The starting design is an antibody Fv, a heavy chain (HC) and a light chain (LC), set against aspartate racemase from Anaerolineales. Every structure and binding outcome here is an in silico prediction, with nothing measured. Residues are numbered sequentially along each chain, not by an antibody scheme.

Target: MPNNKNPIIGIVGGLGPQAGVDLASKIIDQTISSADQDHISVISVSMPSIVVDRTQFLLGNVDENPGVAIAEIVETLERCGADVVGIPCNTAHSSSIFDKIRQDISIRHSSVKLLDMVAETVNFVCQKLS

Starting design: VH: QVQLQQSGPELVRPGVSVKISCKGSGYSDPKIKIHWVKQSHAKSLEWIGVFRRSNDKANYNQKFKGRATMTVDKSSSTAYMELARLTSEDSAIYYCARVELDKSGKYINYYWGQGTSVTVSS VL: DIVLTQSPASLAVSLGQRATISCRASESLLVDGVNLLNWFQQKPGQPPKLLISAASLLQSGVPARFIGSGSGTDFSLNIHPVEEDDTAMYFCQQASPSSTTFGGGTKLEIK

Modelled complex:
């Protein structure tokens, strides 16, 4: 199909707040174009107040797993049309947090693709634009 | 602001139990954790365990498992730690500590009781 | 159990100088990019007070002259400049979710 079918990139923002903005900026930078319409579509959801601190969870000071709230944000991004979701937060990719997110996706039978690092998200975008 | 008041000193004989109270406020909050810590006369610190309001269960240091029992009475906002079958090695100061995140979610608030002295002697 | 070895056991430092306290763990405390180590201060007649979490995160209200560093098995607490109010015992603590242990403590005195 000679179609212009680009994926829609979802960003879990607010983890911290600047990391989501940096990822969006890096995605934009991968497009070599003079037209706005050539850029990949991005949906960002920044809900920092609903996600417990990842470091304090790992330290055992907070019992609520931040993966629960992050999984809800991923679901929101999916409903908005995101095909691929980036989570620009290193501590969110720890096994105890990230496994919770993957478990939710599996239970919902979701086809969304999670990318675990900013670099992986940018590389995915680069591949799609070439 | 949060003040933890522990029960007074205990002088007991070997083989009995002691139950230490730790009165505070807001223990109905499911985010509350209450730690118990032993400090011996050599000033070394030993973690006894933590009671988690989130599931109303305790996790114990293996050294104290089977002898220590931690509970919380939500209505009186009082935490308890009972230590059974005391020996002279149990003579120490016992602290309760409430742990919660601050409003920013970045820092933790540790609120300590004043300590309860337990002396086990014949 | 993870054993924490502090050194020195006792330290006397002149006012305004640097105090360095070491904590060594019997196994790595680095879990998923986070060092599960805290530093506590205990002044005479008082309960412990948290100074630093996650090896280097300075707690609210703690002066910036307290600096935690290190990773894996080797950690240090630096106090510079040392003030008279710093006379205390200092403990490192490993913060495993299932269990926790403390170092043996370091007594800091001001000359």
């Amino acid at each position: 199909m000679p179609n212009n079918k680009n994926p829609i990139i979802g960003i879990v923002g607010g983890l911290g707040p600047q990391a989501g903005v940096d990822l969006a900026s890096k995605i934009i930078d991968q497009t070599i174009s003079s037209a706005d319409q050539d850029h990949i579509s991005v949906i960002s959801v920044s809900m920092p107040s609903i996600v417990v601190d990842r470091t304090q969870f790992l330290l055992g000071n907070v019992d609520e797993n931040p993966g629960v709230a992050i999984a809800e944000i991923v679901e929101t991004l999916e409903r908005c049309g995101a095909d691929v979701v980036g989570i620009p937060c290193n501590t969110a990719h720890s096994s105890s947090i990230f496994d919770k997110i993957r478990q939710d996706i599996s239970i919902r039978h979701s086809s969304v693709k999670l990318l675990d690092m900013v670099a992986e998200t940018v590389n995915f975008v680069c591949q799609k634009l070439s | 602001q949060v003040q933890l008041q522990q029960s007074g000193p205990e002088l007991v004989r070997p083989g009995v139990s002691v139950k230490i109270s730790c009165k505070g406020s807001g223990y109905s909050d499911p985010k509350i954790k209450i730690h118990w810590v032993k400090q011996s006369h050599a000033k070394s610190l030993e973690w006894i365990g933590v009671f988690r309001r989130s599931n109303d269960k305790a996790n114990y240091n293996q050294k104290f498992k089977g002898r220590a029992t931690m509970t919380v009475d939500k209505s009186s906002s009082t935490a308890y730690m009972e230590l059974a079958r005391l020996t002279s090695e149990d003579s120490a100061i016992y602290y309760c500590a409430r742990v919660e995140l601050d409003k920013s979610g970045k820092y933790i608030n540790y609120y300590w009781g004043q300590g309860t002295s337990v002396t086990v002697s014949s | 159990d993870i054993v924490l070895t502090q050194s020195p056991a006792s330290l006397a430092v002149s006012l305004g100088q640097r105090a360095t306290i070491s904590c060594r763990a019997s196994e790595s405390l680095l879990v998923d990019g986070v060092n599960l180590l805290n530093w506590f201060q205990q002044k005479p007649g008082q309960p412990p007070k948290l100074l630093i979490s996650a090896a280097s995160l300075l707690q609210s209200g703690v002066p910036a002259r307290f600096i935690g560093s290190g990773s894996g098995t080797d950690f240090s607490l630096n106090i510079h400049p040392v003030e008279e109010d710093d006379t205390a015992m200092y403990f490192c603590q490993q913060a495993s979710p299932s269990s926790t242990t403390f170092g043996g403590g370091t007594k800091l005195e001001i000359k």

The Fv sits over a short target helix and the loop after it. HC Lys33 and Arg52 form salt bridges with target Asp63, and HC Ser54 hydrogen bonds to it. From CDR-H3, HC Val99, Leu101 and Ile108 lie against the patch made by target Gln56, Asn61 and Val62. LC Val34 and Leu36 cover target Leu58 and Leu59, while LC Asp32 reaches a second stretch at target Ser94 and Ser95. Each candidate is built on the best design so far, called the reference, and compared with it.

The first candidate changes LC Asp32 to Ile and LC Asn35 to Val, both in CDR-L1. The aspartate rests on target Ser94 and hydrogen bonds to Ser95, while the asparagine only grazes target Leu59. There is reason to expect that the pair weakens binding. No reliable pose emerges. Isoleucine cannot make the aspartate's side-chain hydrogen bonds, which may matter, but the two mutations cannot be judged separately.

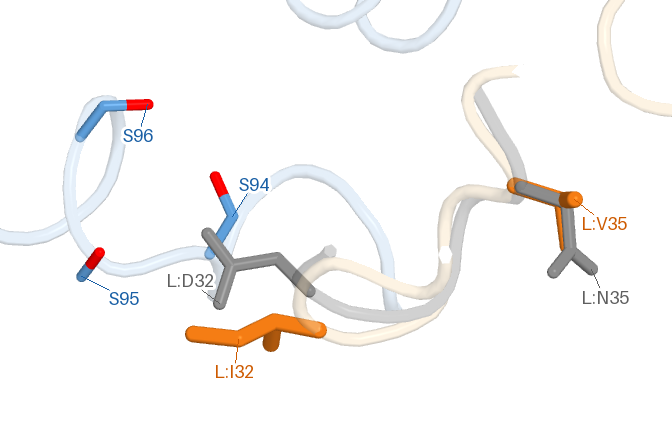
LC Asp32 to Ile and Asn35 to Val, laid onto the reference pose near target Ser94, Ser95 and Ser96, with old side chains gray, new ones orange and target residues blue. Dashes in these pictures mark polar contacts in a single prediction; the description keeps to bonds found in a majority of the models.

Next come LC Leu36 to Trp in CDR-L1 and LC Ala54 to Phe in CDR-L2. The leucine packs against target Leu59, and the alanine lightly touches target Thr55 and Leu59. The predicted binding verdict is a worsening, and the variant has no dependable placement. Two large aromatic rings may crowd the target helix, though either could be responsible alone.

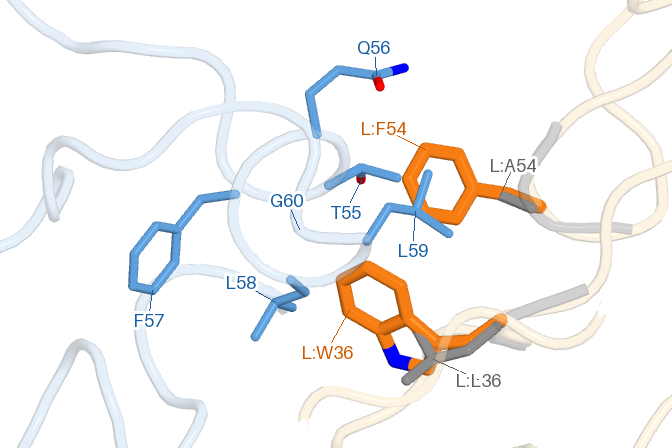
LC Leu36 to Trp and Ala54 to Phe, laid onto the reference pose beside target Thr55 through Gly60.

LC Leu36, the partner of target Leu59, now goes to Ile by itself. When binding is modelled for this variant, the result is a loss relative to the reference. Its pose is uncertain. Isoleucine is as large and hydrophobic as leucine but branches closer to the backbone, so shape seems to count here, a reading that also fits the tryptophan variant.

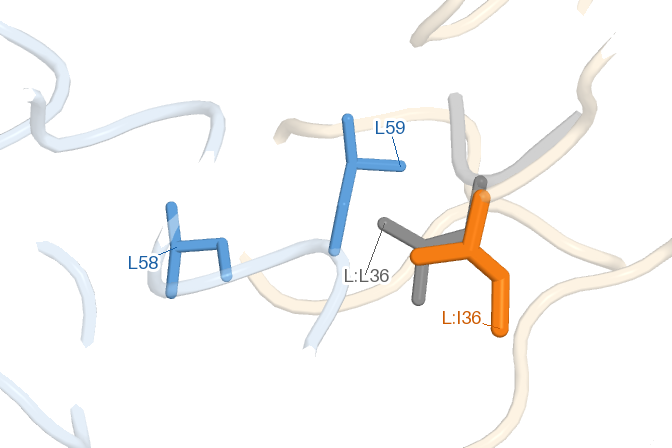
LC Leu36 to Ile, with target Leu58 and Leu59.

Another candidate pairs HC Lys106 to Ser, in CDR-H3, with LC Asn35 to Met. The lysine brushes target Asp53 and Gln56, and the asparagine brushes target Leu59. Carrying both mutations, the binder is predicted to bind worse than the reference. No pose can be trusted, and such faint contacts do not explain the loss. Both variants that replace LC Asn35 fall short, but each includes another mutation.

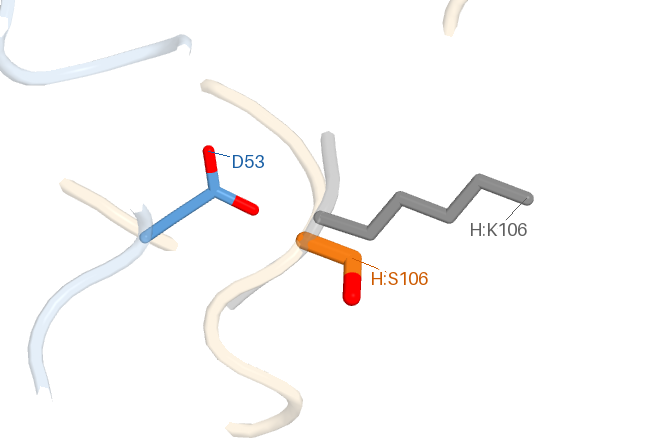
HC Lys106 to Ser, with target Asp53.

LC Asp32 to Asn trades a carboxylate for a neutral amide at the contact with target Ser94 and Ser95. There is reason to expect stronger binding from this mutation. The asparagine keeps the packing on Ser94 but moves its hydrogen bonding to target Asn90, using both backbone and side chain. LC Val34 also gains packing on target Thr91, and LC Ala95 on target Leu59. An amide can donate as well as accept hydrogen bonds, which probably suits Asn90 better than aspartate, an acceptor, or isoleucine, which is neither. This candidate becomes the reference.

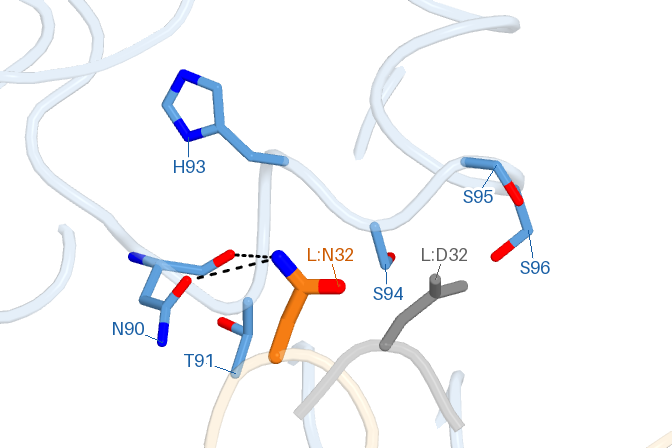
LC Asp32 to Asn, with target Asn90, Thr91 and His93 through Ser96.

In CDR-L3, LC Thr100 has no lasting contact with the target and is changed to Arg. The computed verdict on binding is an improvement. The arginine hydrogen bonds to the backbone of target Leu59, while LC Ala95 gives up its packing on that residue. Backbone carbonyls at the end of a helix are often free to accept hydrogen bonds, and a long, positively charged donor plausibly reaches one that threonine cannot. LC Arg100 joins LC Asn32 in the reference.

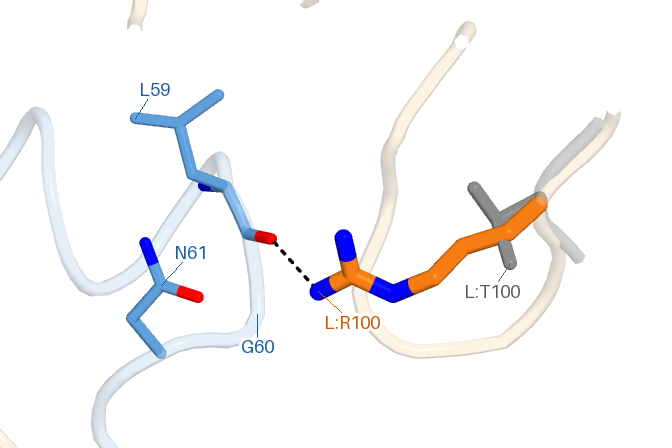
LC Thr100 to Arg, with target Leu59, Gly60 and Asn61.

LC Asn32 to Asp restores the starting residue at the position that hydrogen bonds to target Asn90 and packs on Asn90 and Ser94. Modelled binding for this variant shows a loss against the reference. The aspartate lacks those contacts and instead makes a hydrogen bond from its backbone to target Arg54. The amide therefore appears to matter even with LC Arg100 present, and it stays.

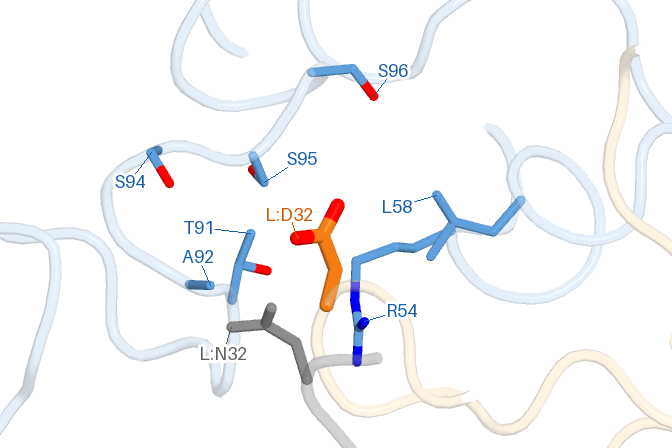
LC Asn32 to Asp, with target residues including Arg54, Leu58, Thr91 and Ser94.

The next candidate takes LC Ala95 to Tyr and LC Ser96 to Pro, in CDR-L3. Both old residues skim target Leu58 and Leu59, and the serine also skims Gly60. With these mutations, the binder is predicted to bind far worse than the reference. It finds no convincing pose. Tyrosine adds bulk close to the helix, and proline restricts the backbone just before LC Pro97, so either could distort the fit.

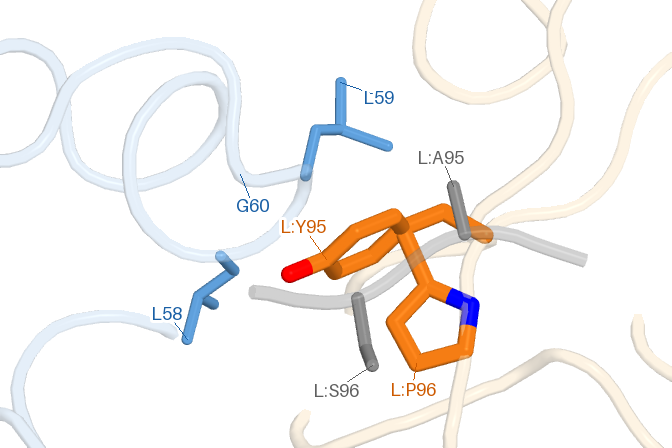
LC Ala95 to Tyr and Ser96 to Pro, with target Leu58, Leu59 and Gly60.

HC Leu101, which lies against target Gln56 and Val62, is changed to Met. Binding is expected to be neither stronger nor weaker. Methionine packs on the same residues, and HC Arg52 picks up a hydrogen bond to the backbone of target Gly60. This spot seems to accept either hydrophobic side chain of roughly this size. The reference keeps leucine.

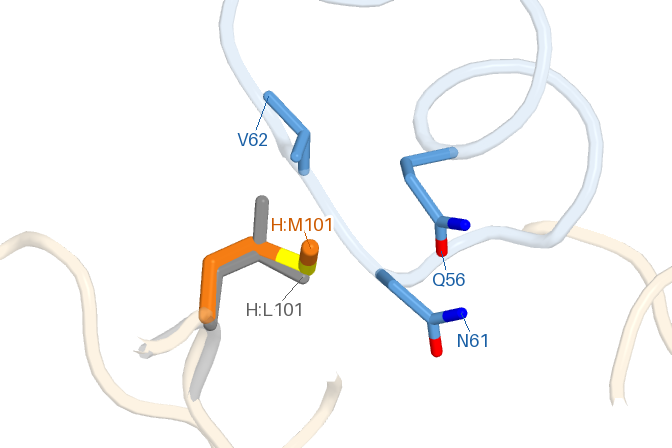
HC Leu101 to Met, with target Gln56, Asn61 and Val62.

LC Arg100 to Glu reverses the charge of the residue that hydrogen bonds to the backbone of target Leu59. The predicted verdict is much worse binding. Glutamate holds no stable contact, and LC Pro97 comes off target Gly60. Added packing by HC Lys33, HC Val99 and LC Ala95 does not compensate. A carboxylate cannot donate to a backbone carbonyl and is likely repelled by it, so it may do more harm than a threonine that simply makes no contact.

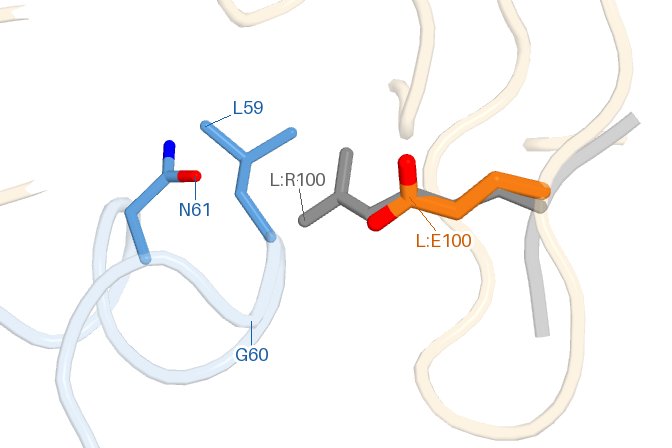
LC Arg100 to Glu, with target Leu59, Gly60 and Asn61.

LC Ser53, a framework residue at the edge of target Leu59, goes to Asp. The computed result for binding is a large loss relative to the reference, with no well-defined pose. The serine's slight contact does not account for so large an effect. One possibility is that a charge next to the target leucine is costly to shield from water.

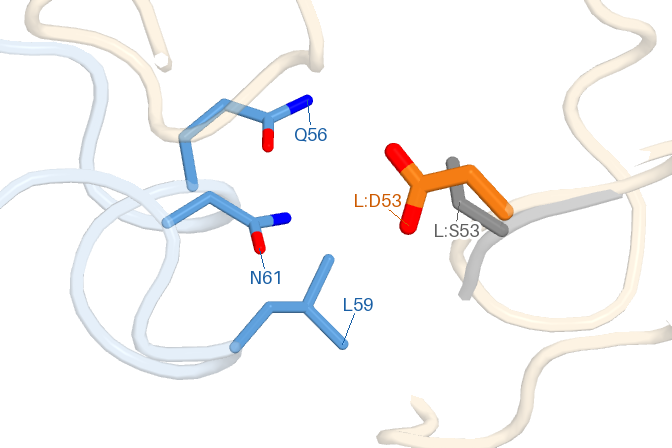
LC Ser53 to Asp, laid onto the reference pose near target Gln56, Leu59 and Asn61.

HC Ile108 packs against target Gln56 and Asn61 and is changed to His. Carrying this mutation, the binder is predicted to bind much like the reference. Histidine keeps the packing and hydrogen bonds to both residues. HC Arg52 gains a bond to the backbone of target Gly60 and HC Val99 packs on Asn61, while LC Pro97 loses its hold on Gly60. The new hydrogen bonds may only repay the cost of displacing water from polar groups. Isoleucine stays.

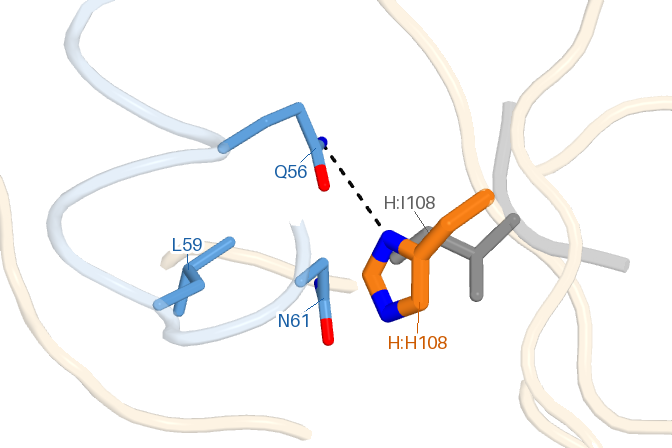
HC Ile108 to His, with target Gln56, Leu59 and Asn61.

HC Arg52 to Ser, in CDR-H2, comes together with HC Val99 to His, in CDR-H3. The arginine packs on target Asp63 and forms a salt bridge with it, while the valine has no consistent contact in the current reference. There is reason to expect that the pair strengthens binding. Serine hydrogen bonds to Asp63, and histidine both packs on and hydrogen bonds to target Asn61. LC Arg100 adds a bond to the backbone of target Gly60, while HC Lys33 lets go of Asn61 and HC Ile108 leaves target Gln56. The polar ring may suit Asn61, and Asp63 may need only one charged partner, but neither mutation can take the credit alone. Both enter the reference.

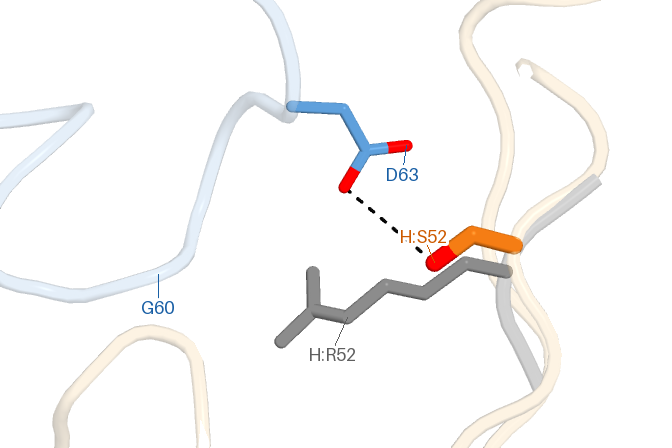
HC Arg52 to Ser, with target Gly60 and Asp63.

LC Leu37, in CDR-L1 and only marginally in contact with target Leu59, goes to Val. The predicted binding verdict is steady. Valine touches Leu59 just as lightly, which suggests that this side chain contributes little directly. The mutation is not kept.

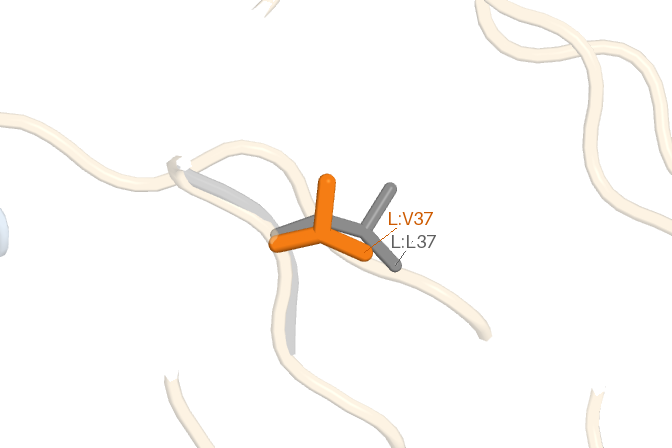
LC Leu37 to Val, with no target residue near enough to be drawn.

HC Ile108 to Ala shortens a side chain that now packs only on target Asn61. Modelled binding comes out level with the reference. Alanine scarcely reaches Asn61, so that packing seems dispensable, at least with HC His99 on the same residue. Together with the histidine variant, this points to a tolerant position. The reference is unchanged.

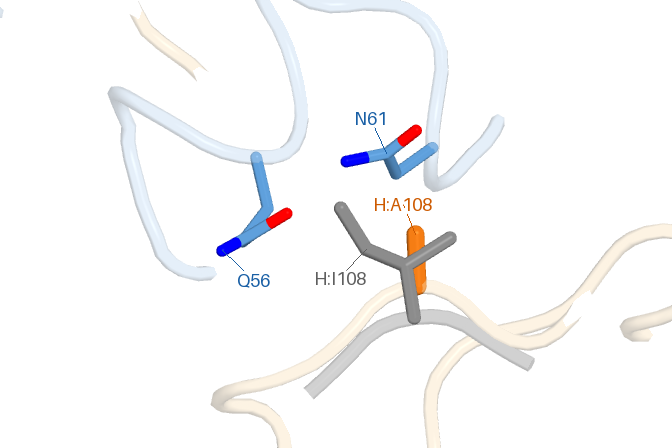
HC Ile108 to Ala, with target Gln56 and Asn61.

LC Ala54 to Ser is combined with LC Arg100 to Gln. The alanine grazes target Thr55 and Leu59, and the arginine hydrogen bonds to the backbone of target Leu59 and Gly60. With both mutations, the binder is predicted to bind far worse than the reference. No credible pose is found. Glutamine can donate hydrogen bonds but is shorter than arginine and uncharged, so a loss fits the other results at that position, although the serine may share responsibility.

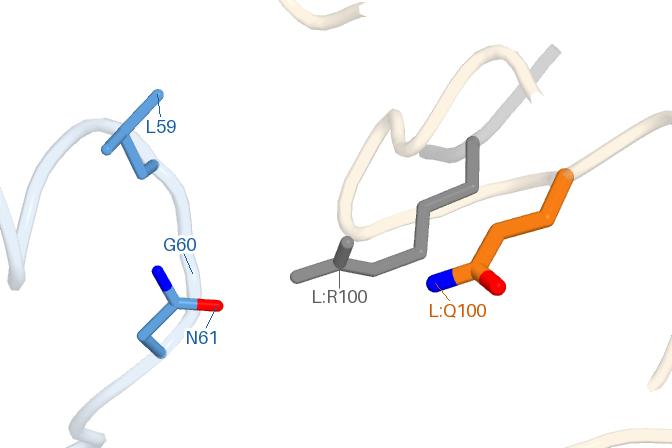
LC Arg100 to Gln, with target Leu59, Gly60 and Asn61.

The best design overall carries LC Asp32 to Asn, LC Thr100 to Arg, HC Arg52 to Ser and HC Val99 to His. It is predicted to bind far better than the starting design, and confidence in its modelled interface is moderate.

Final design: VH: QVQLQQSGPELVRPGVSVKISCKGSGYSDPKIKIHWVKQSHAKSLEWIGVFSRSNDKANYNQKFKGRATMTVDKSSSTAYMELARLTSEDSAIYYCARHELDKSGKYINYYWGQGTSVTVSS VL: DIVLTQSPASLAVSLGQRATISCRASESLLVNGVNLLNWFQQKPGQPPKLLISAASLLQSGVPARFIGSGSGTDFSLNIHPVEEDDTAMYFCQQASPSSRTFGGGTKLEIK

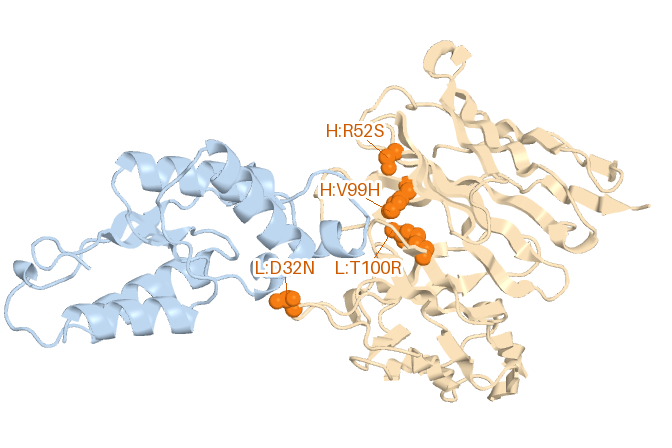
The whole final complex, with the target pale blue, the binder pale orange and the side chains that differ from the start as orange spheres.

Against this target, the predictions favor a snug hydrophobic contact surrounded by well-placed hydrogen bonds. LC Val34 and Leu36 cover the target's Leu58 and Leu59 patch, with leucine preferred over isoleucine at LC 36. Target Asn90 suits a neutral amide at LC 32, and the backbone of target Leu59 and Gly60 suits a long, positive donor at LC 100. On the heavy chain, HC His99 at target Asn61 and HC Ser52 at target Asp63 are favored as a pair, with HC Lys33 and Ser54 also holding Asp63. HC 101 takes leucine or methionine against target Gln56 and Val62, while HC 108 and LC 37 tolerate the replacements tried.

The predictions argue against negative charge at LC 32, 53 and 100. Less certainly, since these mutations come only in pairs, they also argue against bulky aromatics at LC 36, 54 and 95, proline at LC 96, and hydrophobic replacements for LC Asn35.